Side-chain changes in a minibinder designed against a Planctomycetota shikimate kinase

Target, shikimate kinase: MNTDRIYLTGYRGTGKTTVGKLISAQLATECVDLDDVIEQAAGKSIREIFAEGGEELFRNWESRCLGQVAADQARGRVISLGGGAILRDQNRQVIRQTGVCIWLTAGADVIADRLSTDQTTGQRRPALTDLSAVEEIRELLARREPLYRQSADFVLETDQKSPEQLAAEVVAWLSE

Starting binder, 78 residues: MPRRINWTRAQKEKFYRQLKAVRREYPGFPQLDRIVERYEDILERPDNEAQQDAINDVYYTMLEFYDFIYYYDHGLDF

Modelled complex:
């Protein structure tokens, strides 16, 4: 059983893959984006998976692929997880059994700004209710936070830090 | 901690309109059809705590789904 994996979790817009690539370079390994593995294994995009069988089908692919990358010694040690990968208890158990988990966190308004500064439109997502899109992101983060915190061996706060600083913090923590 | 919304009649109706708008924008997702149908069934129930709980459950289910498909579809996953 591999016990050397380094999992990066957190909501979209926290820089998981960018930081993951920097960590992997310092550790002479590779960074694996689980969403890419899912699309390769399924032979279709995640959007197509959702259209075919919704969130349940996507989560089934996600759990399967997580198990594969957790066990595969030929792939890199650093695993960038989709923001919802920790929602299933079975996934949290695989992560705990095969490595350490790092939660990249940012404030909801910081995340919303990163998401709304799309180069083409700058538009925010239409809200489902009277809440603003920022407030809806905050609601989603509040629901996920207990699971991120439960899963995390290290909390990496990303506000006001460069990707290089973030990677250095993780590598320093791993050396303890 | 996520908040539990206490839904007024106006808020219930606005959420219904938004659910239908999202379904119209994203055809071809049977999950959206099921969410809308479930919400329609809930709206037929008596206005009490059980209905409020059911509405909140649909809201957070939809929040997860819509957040994923909207941002993924716009290429904002990094």
């Amino acid at each position: 059983m591999n016990t050397d994996r380094i999992y990066l979790t957190g909501y979209r817009g926290t820089g998981k893959t960018t930081v993951g690539k920097l960590i992997s370079a310092q550790l002479a390994t590779e960074c694996v984006d689980l969403d890419d593995v899912i699309e390769q294994a399924a032979g279709k995009s995640i959007r197509e998976i959702f259209a075919e069988g919704g969130e349940e089908l996507f989560r089934n692919w996600e759990s399967r692929c997580l198990g594969q990358v957790a066990a595969d010694q030929a792939r890199g040690r650093v695993i960038s997880l989709g923001g919802g990968a920790i929602l299933r208890d079975q996934n949290r158990q695989v992560i705990r059994q095969t490595g350490v988990c790092i939660w990249l966190t940012a404030g909801a308004d910081v995340i919303a700004d990163r998401l709304s500064t799309d180069q083409t439109t700058g538009q925010r997502r239409p809200a489902l209710t009277d809440l603003s899109a920022v407030e809806e992101i905050r609601e989603l983060l509040a629901r996920r936070e207990p699971l991120y915190r439960q899963s995390a061996d290290f909390v990496l706060e990303t506000d006001q830090k460069s990707p290089e600083q973030l990677a250095a913090e993780v590598v320093a923590w791993l050396s303890e | 901690m996520p908040r539990r919304i206490n839904w007024t009649r106006a808020q219930k109706e606005k959420f219904y309109r938004q659910l239908k708008a999202v379904r119209r924008e994203y055809p071809g997702f049977p999950q959206l059809d099921r969410i809308v149908e479930r919400y329609e069934d809930i709206l037929e129930r008596p206005d009490n705590e059980a209905q409020q709980d059911a509405i909140n459950d649909v809201y957070y289910t939809m929040l997860e789904f819509y957040d994923f498909i909207y941002y993924y579809d716009h290429g904002l996953d990094f």

The modelled site combined an arginine-rich surface (target Arg12, Arg47, Arg125, Arg143 and Arg144) with hydrophobic patches at target Phe50, Leu128 and Leu140. The binder engaged it mainly through helix 3, supported by helix 1 and several loops. All structures and outcomes were computed predictions, and binding was never measured. Each trial altered the template, meaning the best binder so far.

Trial 1. The binder received leucine in place of Pro2, which lay against target Ala142 and Arg143, and phenylalanine in place of Tyr26, which grazed target Arg47. The predicted effect on binding was neutral. Leu2 retained only the Arg143 contact and Phe26 remained peripheral, suggesting that neither position contributed much.

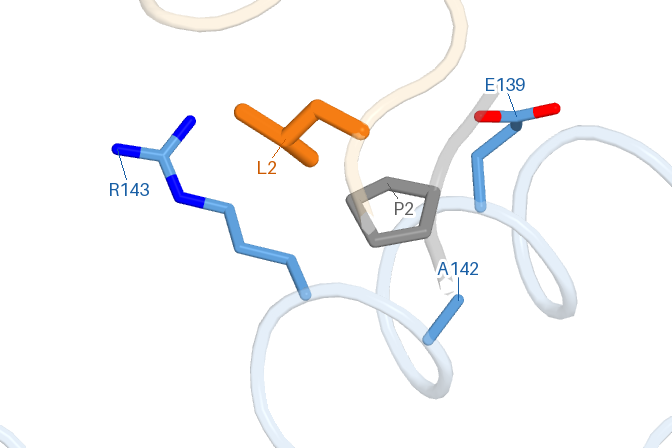
Leucine (orange) in place of Pro2 (gray), with target Glu139, Ala142 and Arg143 (blue). In every panel, a dashed line is a polar contact in that particular model; some don't hold up in repeat predictions, and the text doesn't count them.

Trial 2. Threonine in place of Pro2 was paired with tyrosine in place of Phe78, which rested on target Gly13. The variant was expected to keep roughly the template's affinity. Thr2 still met target Arg143, while Tyr78 shifted to target Thr14, Gly15 and Arg114, apparently an even exchange.

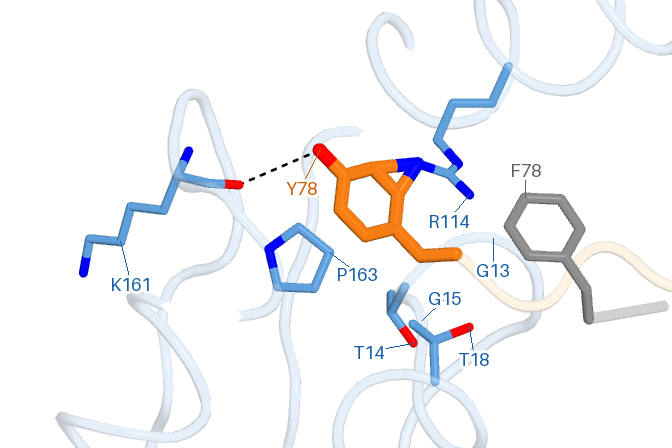
Tyrosine in place of Phe78, with the old binder overlaid on the new pose, near target Gly13, Thr14, Gly15 and Arg114.

Trial 3. The changes were asparagine in place of Lys14, which touched target Thr129 and paired with Asp130, and valine in place of Leu63, which contacted target Leu128, Glu136 and Leu140. In the model, they left the complex about as stable as before. Asn14 only brushed its partners and Val63 lost Leu128, so the salt bridge and the longer side chain both seemed dispensable.

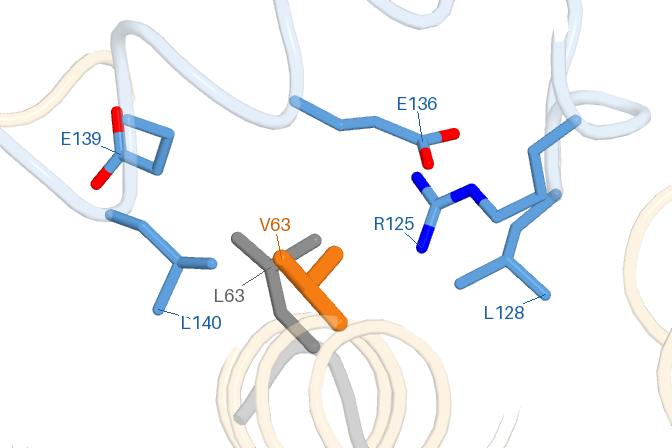
Valine in place of Leu63, with target Leu128, Glu136 and Leu140.

Trial 4. Leucine in place of Phe68, which lay on target Ile46 and Phe50, accompanied tryptophan in place of Phe78, beside target Gly13. Taking on both was predicted to make little difference to binding. Leu68 kept only Phe50, while Trp78 met target Arg114 and formed backbone hydrogen bonds with target Gly13 and Thr14, possibly offsetting that loss.

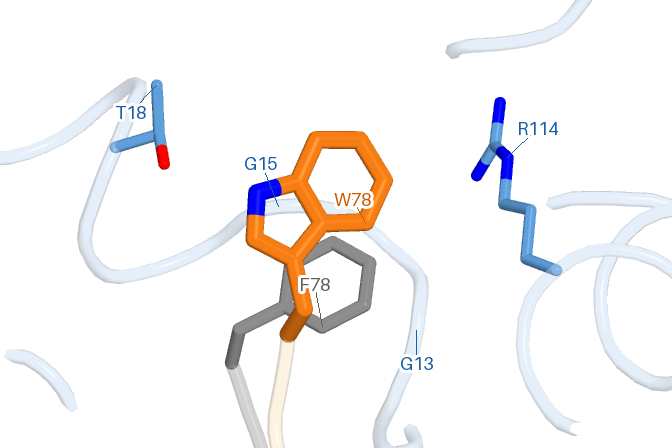
Tryptophan in place of Phe78, with target Gly13, Gly15 and Arg114.

Trial 5. This variant carried phenylalanine in place of Leu63 and tyrosine in place of Phe68, residues that had covered the target's Leu140 and Phe50 patches, respectively. The computed effect was neutral for binding. Phe63 traded target Leu128 for Arg125 and Tyr68 added target Phe58, but the extra bulk apparently offered little. The starting design remained the template.

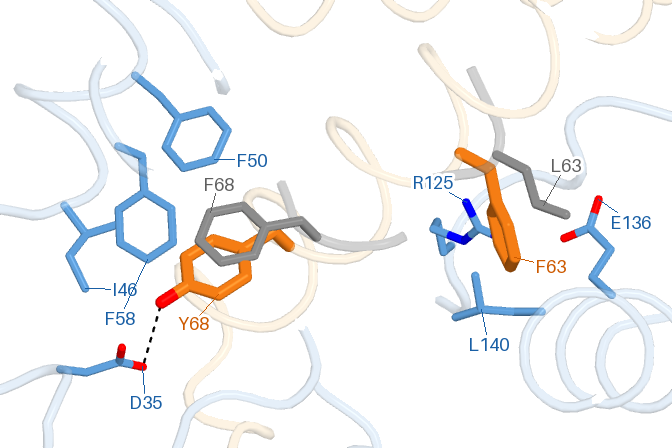
Phenylalanine in place of Leu63 and tyrosine in place of Phe68, with target Phe50, Phe58, Arg125 and Leu140.

Trial 6. Arginine was put in place of Gln18, which touched target Leu128 and hydrogen-bonded to the Ala127 backbone, and asparagine in place of Asp77, which paired with target Arg12 but lay near target Asp35. The variant was predicted to gain affinity and became the template. Arg18 kept the same contacts, while Asn77 hydrogen-bonded to Arg12. Elsewhere, binder Asp67 gained a salt bridge to target Arg125. Relief of repulsion from Asp35 was a plausible cause, although neither change was tested alone.

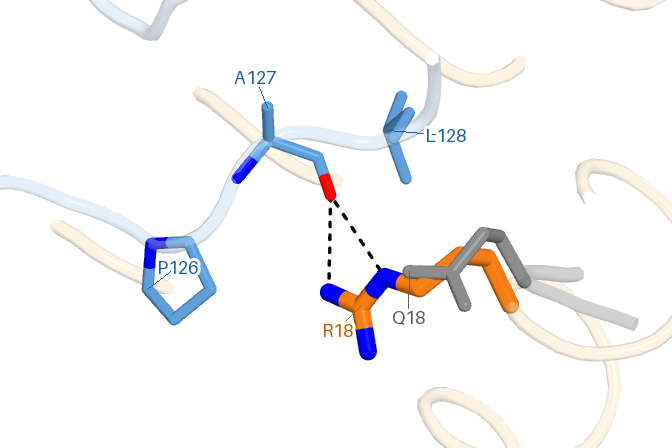
Arginine in place of Gln18, with target Pro126, Ala127 and Leu128.

Trial 7. Phenylalanine in place of Tyr66, which lay against target Arg125 and Leu128, came with leucine in place of Asp67. The aspartate had touched target Leu140, hydrogen-bonded to target Tyr11 and paired with target Arg12 and Arg125. The modelled outcome was a greatly destabilized complex. The binder could not be placed reliably, so its new contacts were unknown. Loss of the aspartate's polar network seemed a likelier cause than loss of the tyrosine hydroxyl.

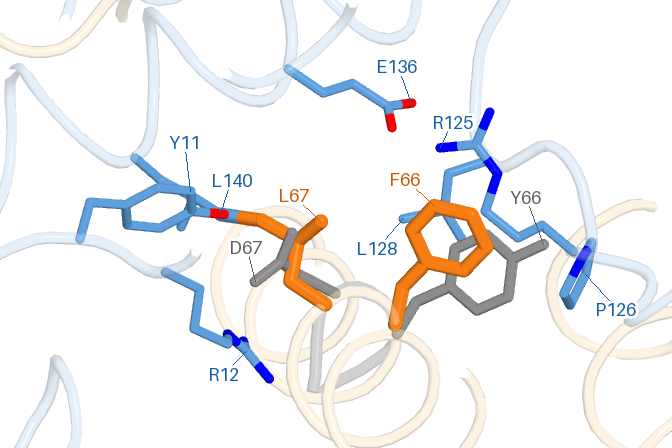
Leucine in place of Asp67 and phenylalanine in place of Tyr66, with target Tyr11, Arg12, Arg125 and Leu128.

Trial 8. The binder received leucine in place of Arg18, beside target Ala127 and Leu128, and arginine in place of Asp67, the partner of target Tyr11, Arg12 and Arg125. Adopting both was predicted to bring a large loss of binding. No trustworthy arrangement of the complex emerged. A positive charge among the target's arginines was probably repelled, though a contribution from Leu18 could not be excluded.

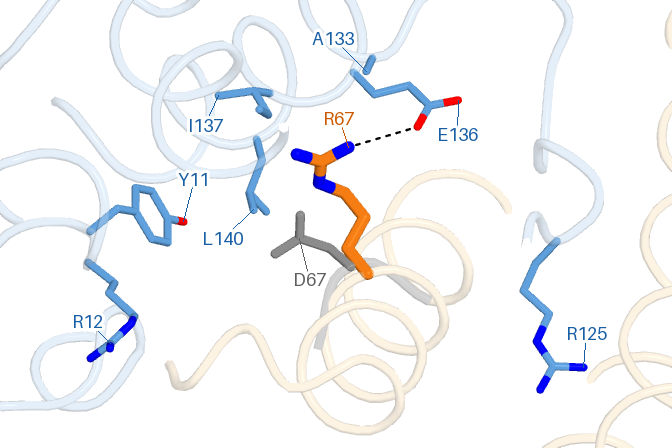
Arginine in place of Asp67, with target Tyr11, Arg12 and Arg125.

Trial 9. Isoleucine in place of Leu63, which contacted target Leu128, Glu136 and Leu140, was combined with phenylalanine in place of Tyr71, which contacted target Arg12, Leu115 and Arg125. The predicted effect was unfavorable for binding. Phe71 kept its neighbors, but Ile63 retained only Leu140, and binder Asp67 lost its bridge to Arg125. Branching near the backbone was an insufficient explanation, since valine had been tolerated at position 63; the missing hydroxyl may also have mattered.

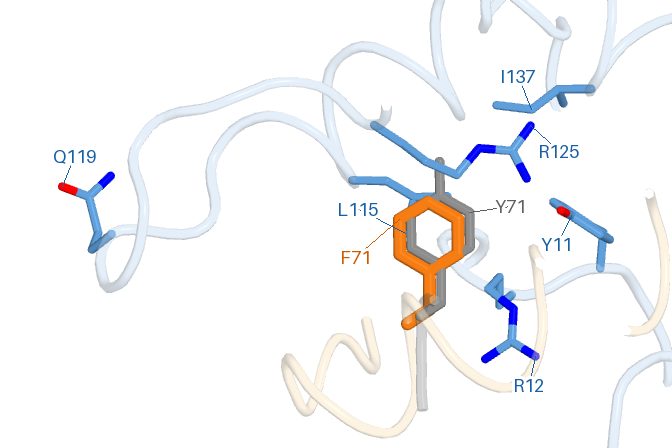
Phenylalanine in place of Tyr71, with target Arg12, Leu115 and Arg125.

Trial 10. The changes were glutamine in place of Tyr59, which covered target Leu128 and Thr129, and arginine in place of Tyr60, which hydrogen-bonded to target Glu139 and leaned on Arg143. The variant was expected to lose affinity. Gln59 kept only Thr129, while Arg60 lacked the hydrogen bond and brought a like charge close to Arg143. Poorer packing and repulsion may both have contributed.

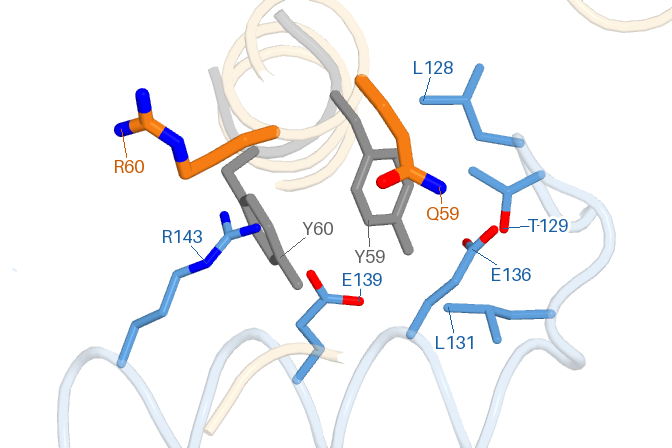
Glutamine in place of Tyr59 and arginine in place of Tyr60, with target Leu128, Thr129, Glu139 and Arg143.

Trial 11. Valine in place of Ile5, which skimmed target Leu131, accompanied methionine in place of Leu63, beside target Leu128, Glu136 and Leu140. The pair left the computed stability of the complex essentially unchanged and was not retained. Val5 made no consistent contact and Met63 exchanged Leu128 for target Glu139, suggesting again that position 63 accepted varied hydrophobic shapes.

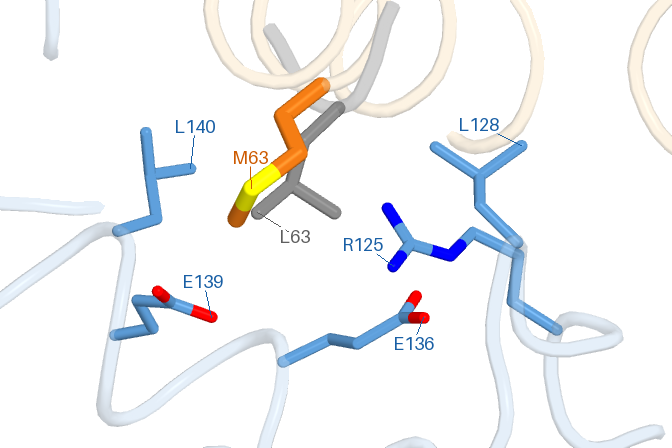
Methionine in place of Leu63, with target Leu128, Glu136, Glu139 and Leu140.

Trial 12. Glutamate was put in place of Phe68, which rested on target Ile46 and Phe50, and tryptophan in place of Tyr70, which hydrogen-bonded to target Gln119 and touched Arg125 and Pro126. Taking on both was predicted to improve binding, and the variant became the template. Glu68 kept Phe50 and formed salt bridges with target Arg12, Arg59 and Arg144, despite lying near target Glu55. Trp70 spread along the target loop from Gln123 to Pro126. Charge pairing, broader packing or both could have explained the gain.

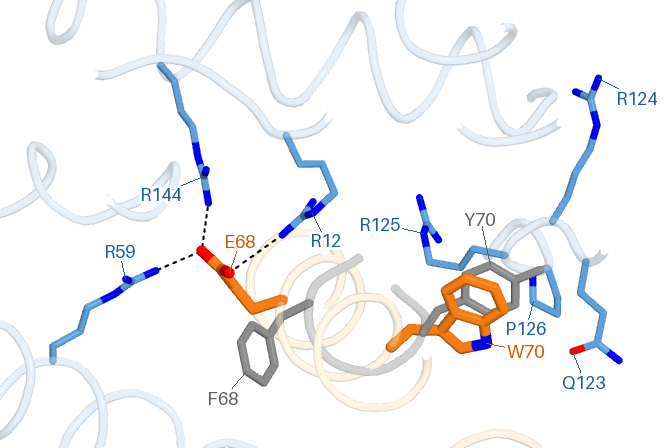
Glutamate in place of Phe68 and tryptophan in place of Tyr70, with target Arg12, Arg59, Gln123 to Pro126, and Arg144.

Trial 13. This variant carried leucine in place of Lys14, which paired with target Asp130, and tyrosine in place of Phe65, which lay on target Phe50. The modelled effect was favorable for binding, and both changes entered the template. Leu14 settled against target Thr129 and Asp130, Tyr65 stayed on Phe50, and binder Arg18 and His74 gained hydrogen bonds to the target's Thr129 backbone and Gln123, respectively. A closer fit to this loop was a possible reason, though neither change could be credited separately.

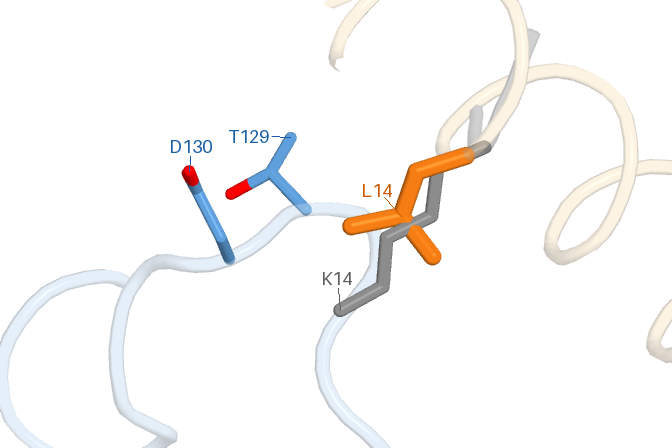
Leucine in place of Lys14, with target Thr129 and Asp130.

Trial 14. Tryptophan in place of Tyr60, a hydrogen-bond partner of target Glu139, came with methionine in place of Glu68, which bridged target Arg12, Arg59 and Arg144. The variant was predicted to lose affinity sharply. Trp60 touched target Glu139 and Arg143 without the hydrogen bond, Met68 kept only target Phe50, and binder Glu64 lost its bridge to Arg144. The lost charge pairs probably dominated, although Trp60 may have shared responsibility.

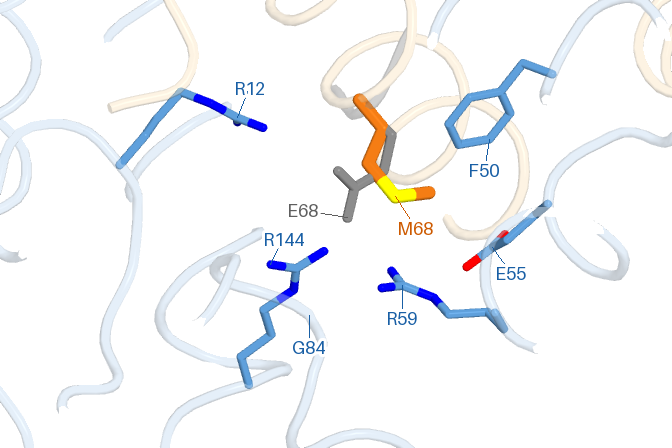
Methionine in place of Glu68, with target Arg12, Phe50, Arg59 and Arg144.

Trial 15. The changes were isoleucine in place of Leu14, which touched target Thr129 and Asp130, and glutamine in place of Arg18, which hydrogen-bonded to the target backbone at Ala127 and Thr129. They left the modelled complex about equally stable, and the template was kept. Ile14 made the same contacts, while Gln18 lost only the Thr129 bond. This tolerance hinted that Asn77 had mattered more than Arg18 in trial 6.

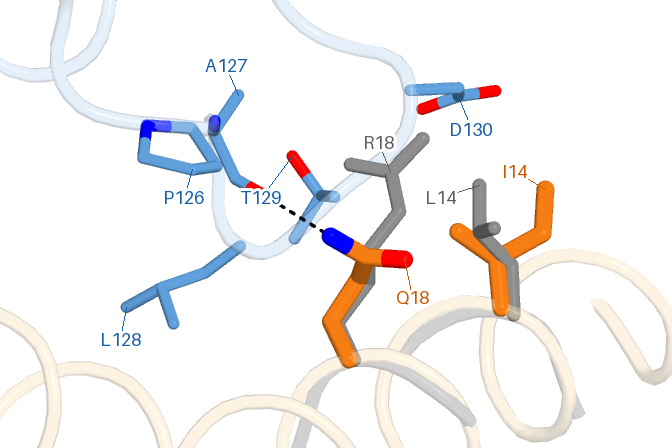
Glutamine in place of Arg18 and isoleucine in place of Leu14, with target Pro126 to Asp130.

The best design came from trial 13 and carried Leu14, Arg18, Tyr65, Glu68, Trp70 and Asn77. It was predicted to bind far better than the starting design, with a confidently modelled interface.

Final binder: MPRRINWTRAQKELFYRRLKAVRREYPGFPQLDRIVERYEDILERPDNEAQQDAINDVYYTMLEYYDEIWYYDHGLNF

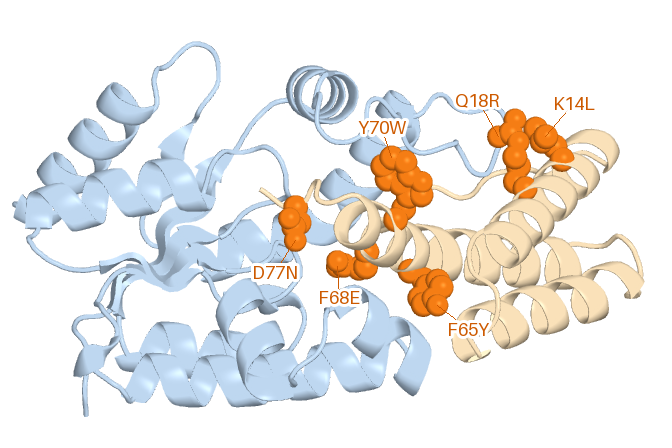
The final complex, with the target pale blue, the binder pale orange and the changed side chains as orange spheres.

Overall, the predictions favored a binder whose helix 3 presented carboxylates at positions 64, 67 and 68 to the target's arginines. Aromatic residues surrounded them: tyrosines at 59, 60, 65, 66 and 71, and tryptophan at 70. The predictions also favored an aliphatic residue at 14, a hydrogen-bond donor at 18 and a neutral amide at 77, near target Asp35. Positions 2 and 78 were permissive, and 63 accepted most hydrophobic residues tried. Because changes came in pairs, these assignments remained inferences. The features to avoid were loss of the carboxylate at 67 or 68, positive charge at 60 or 67 and, less certainly, reduced packing at 59 or removal of the hydroxyl at 71.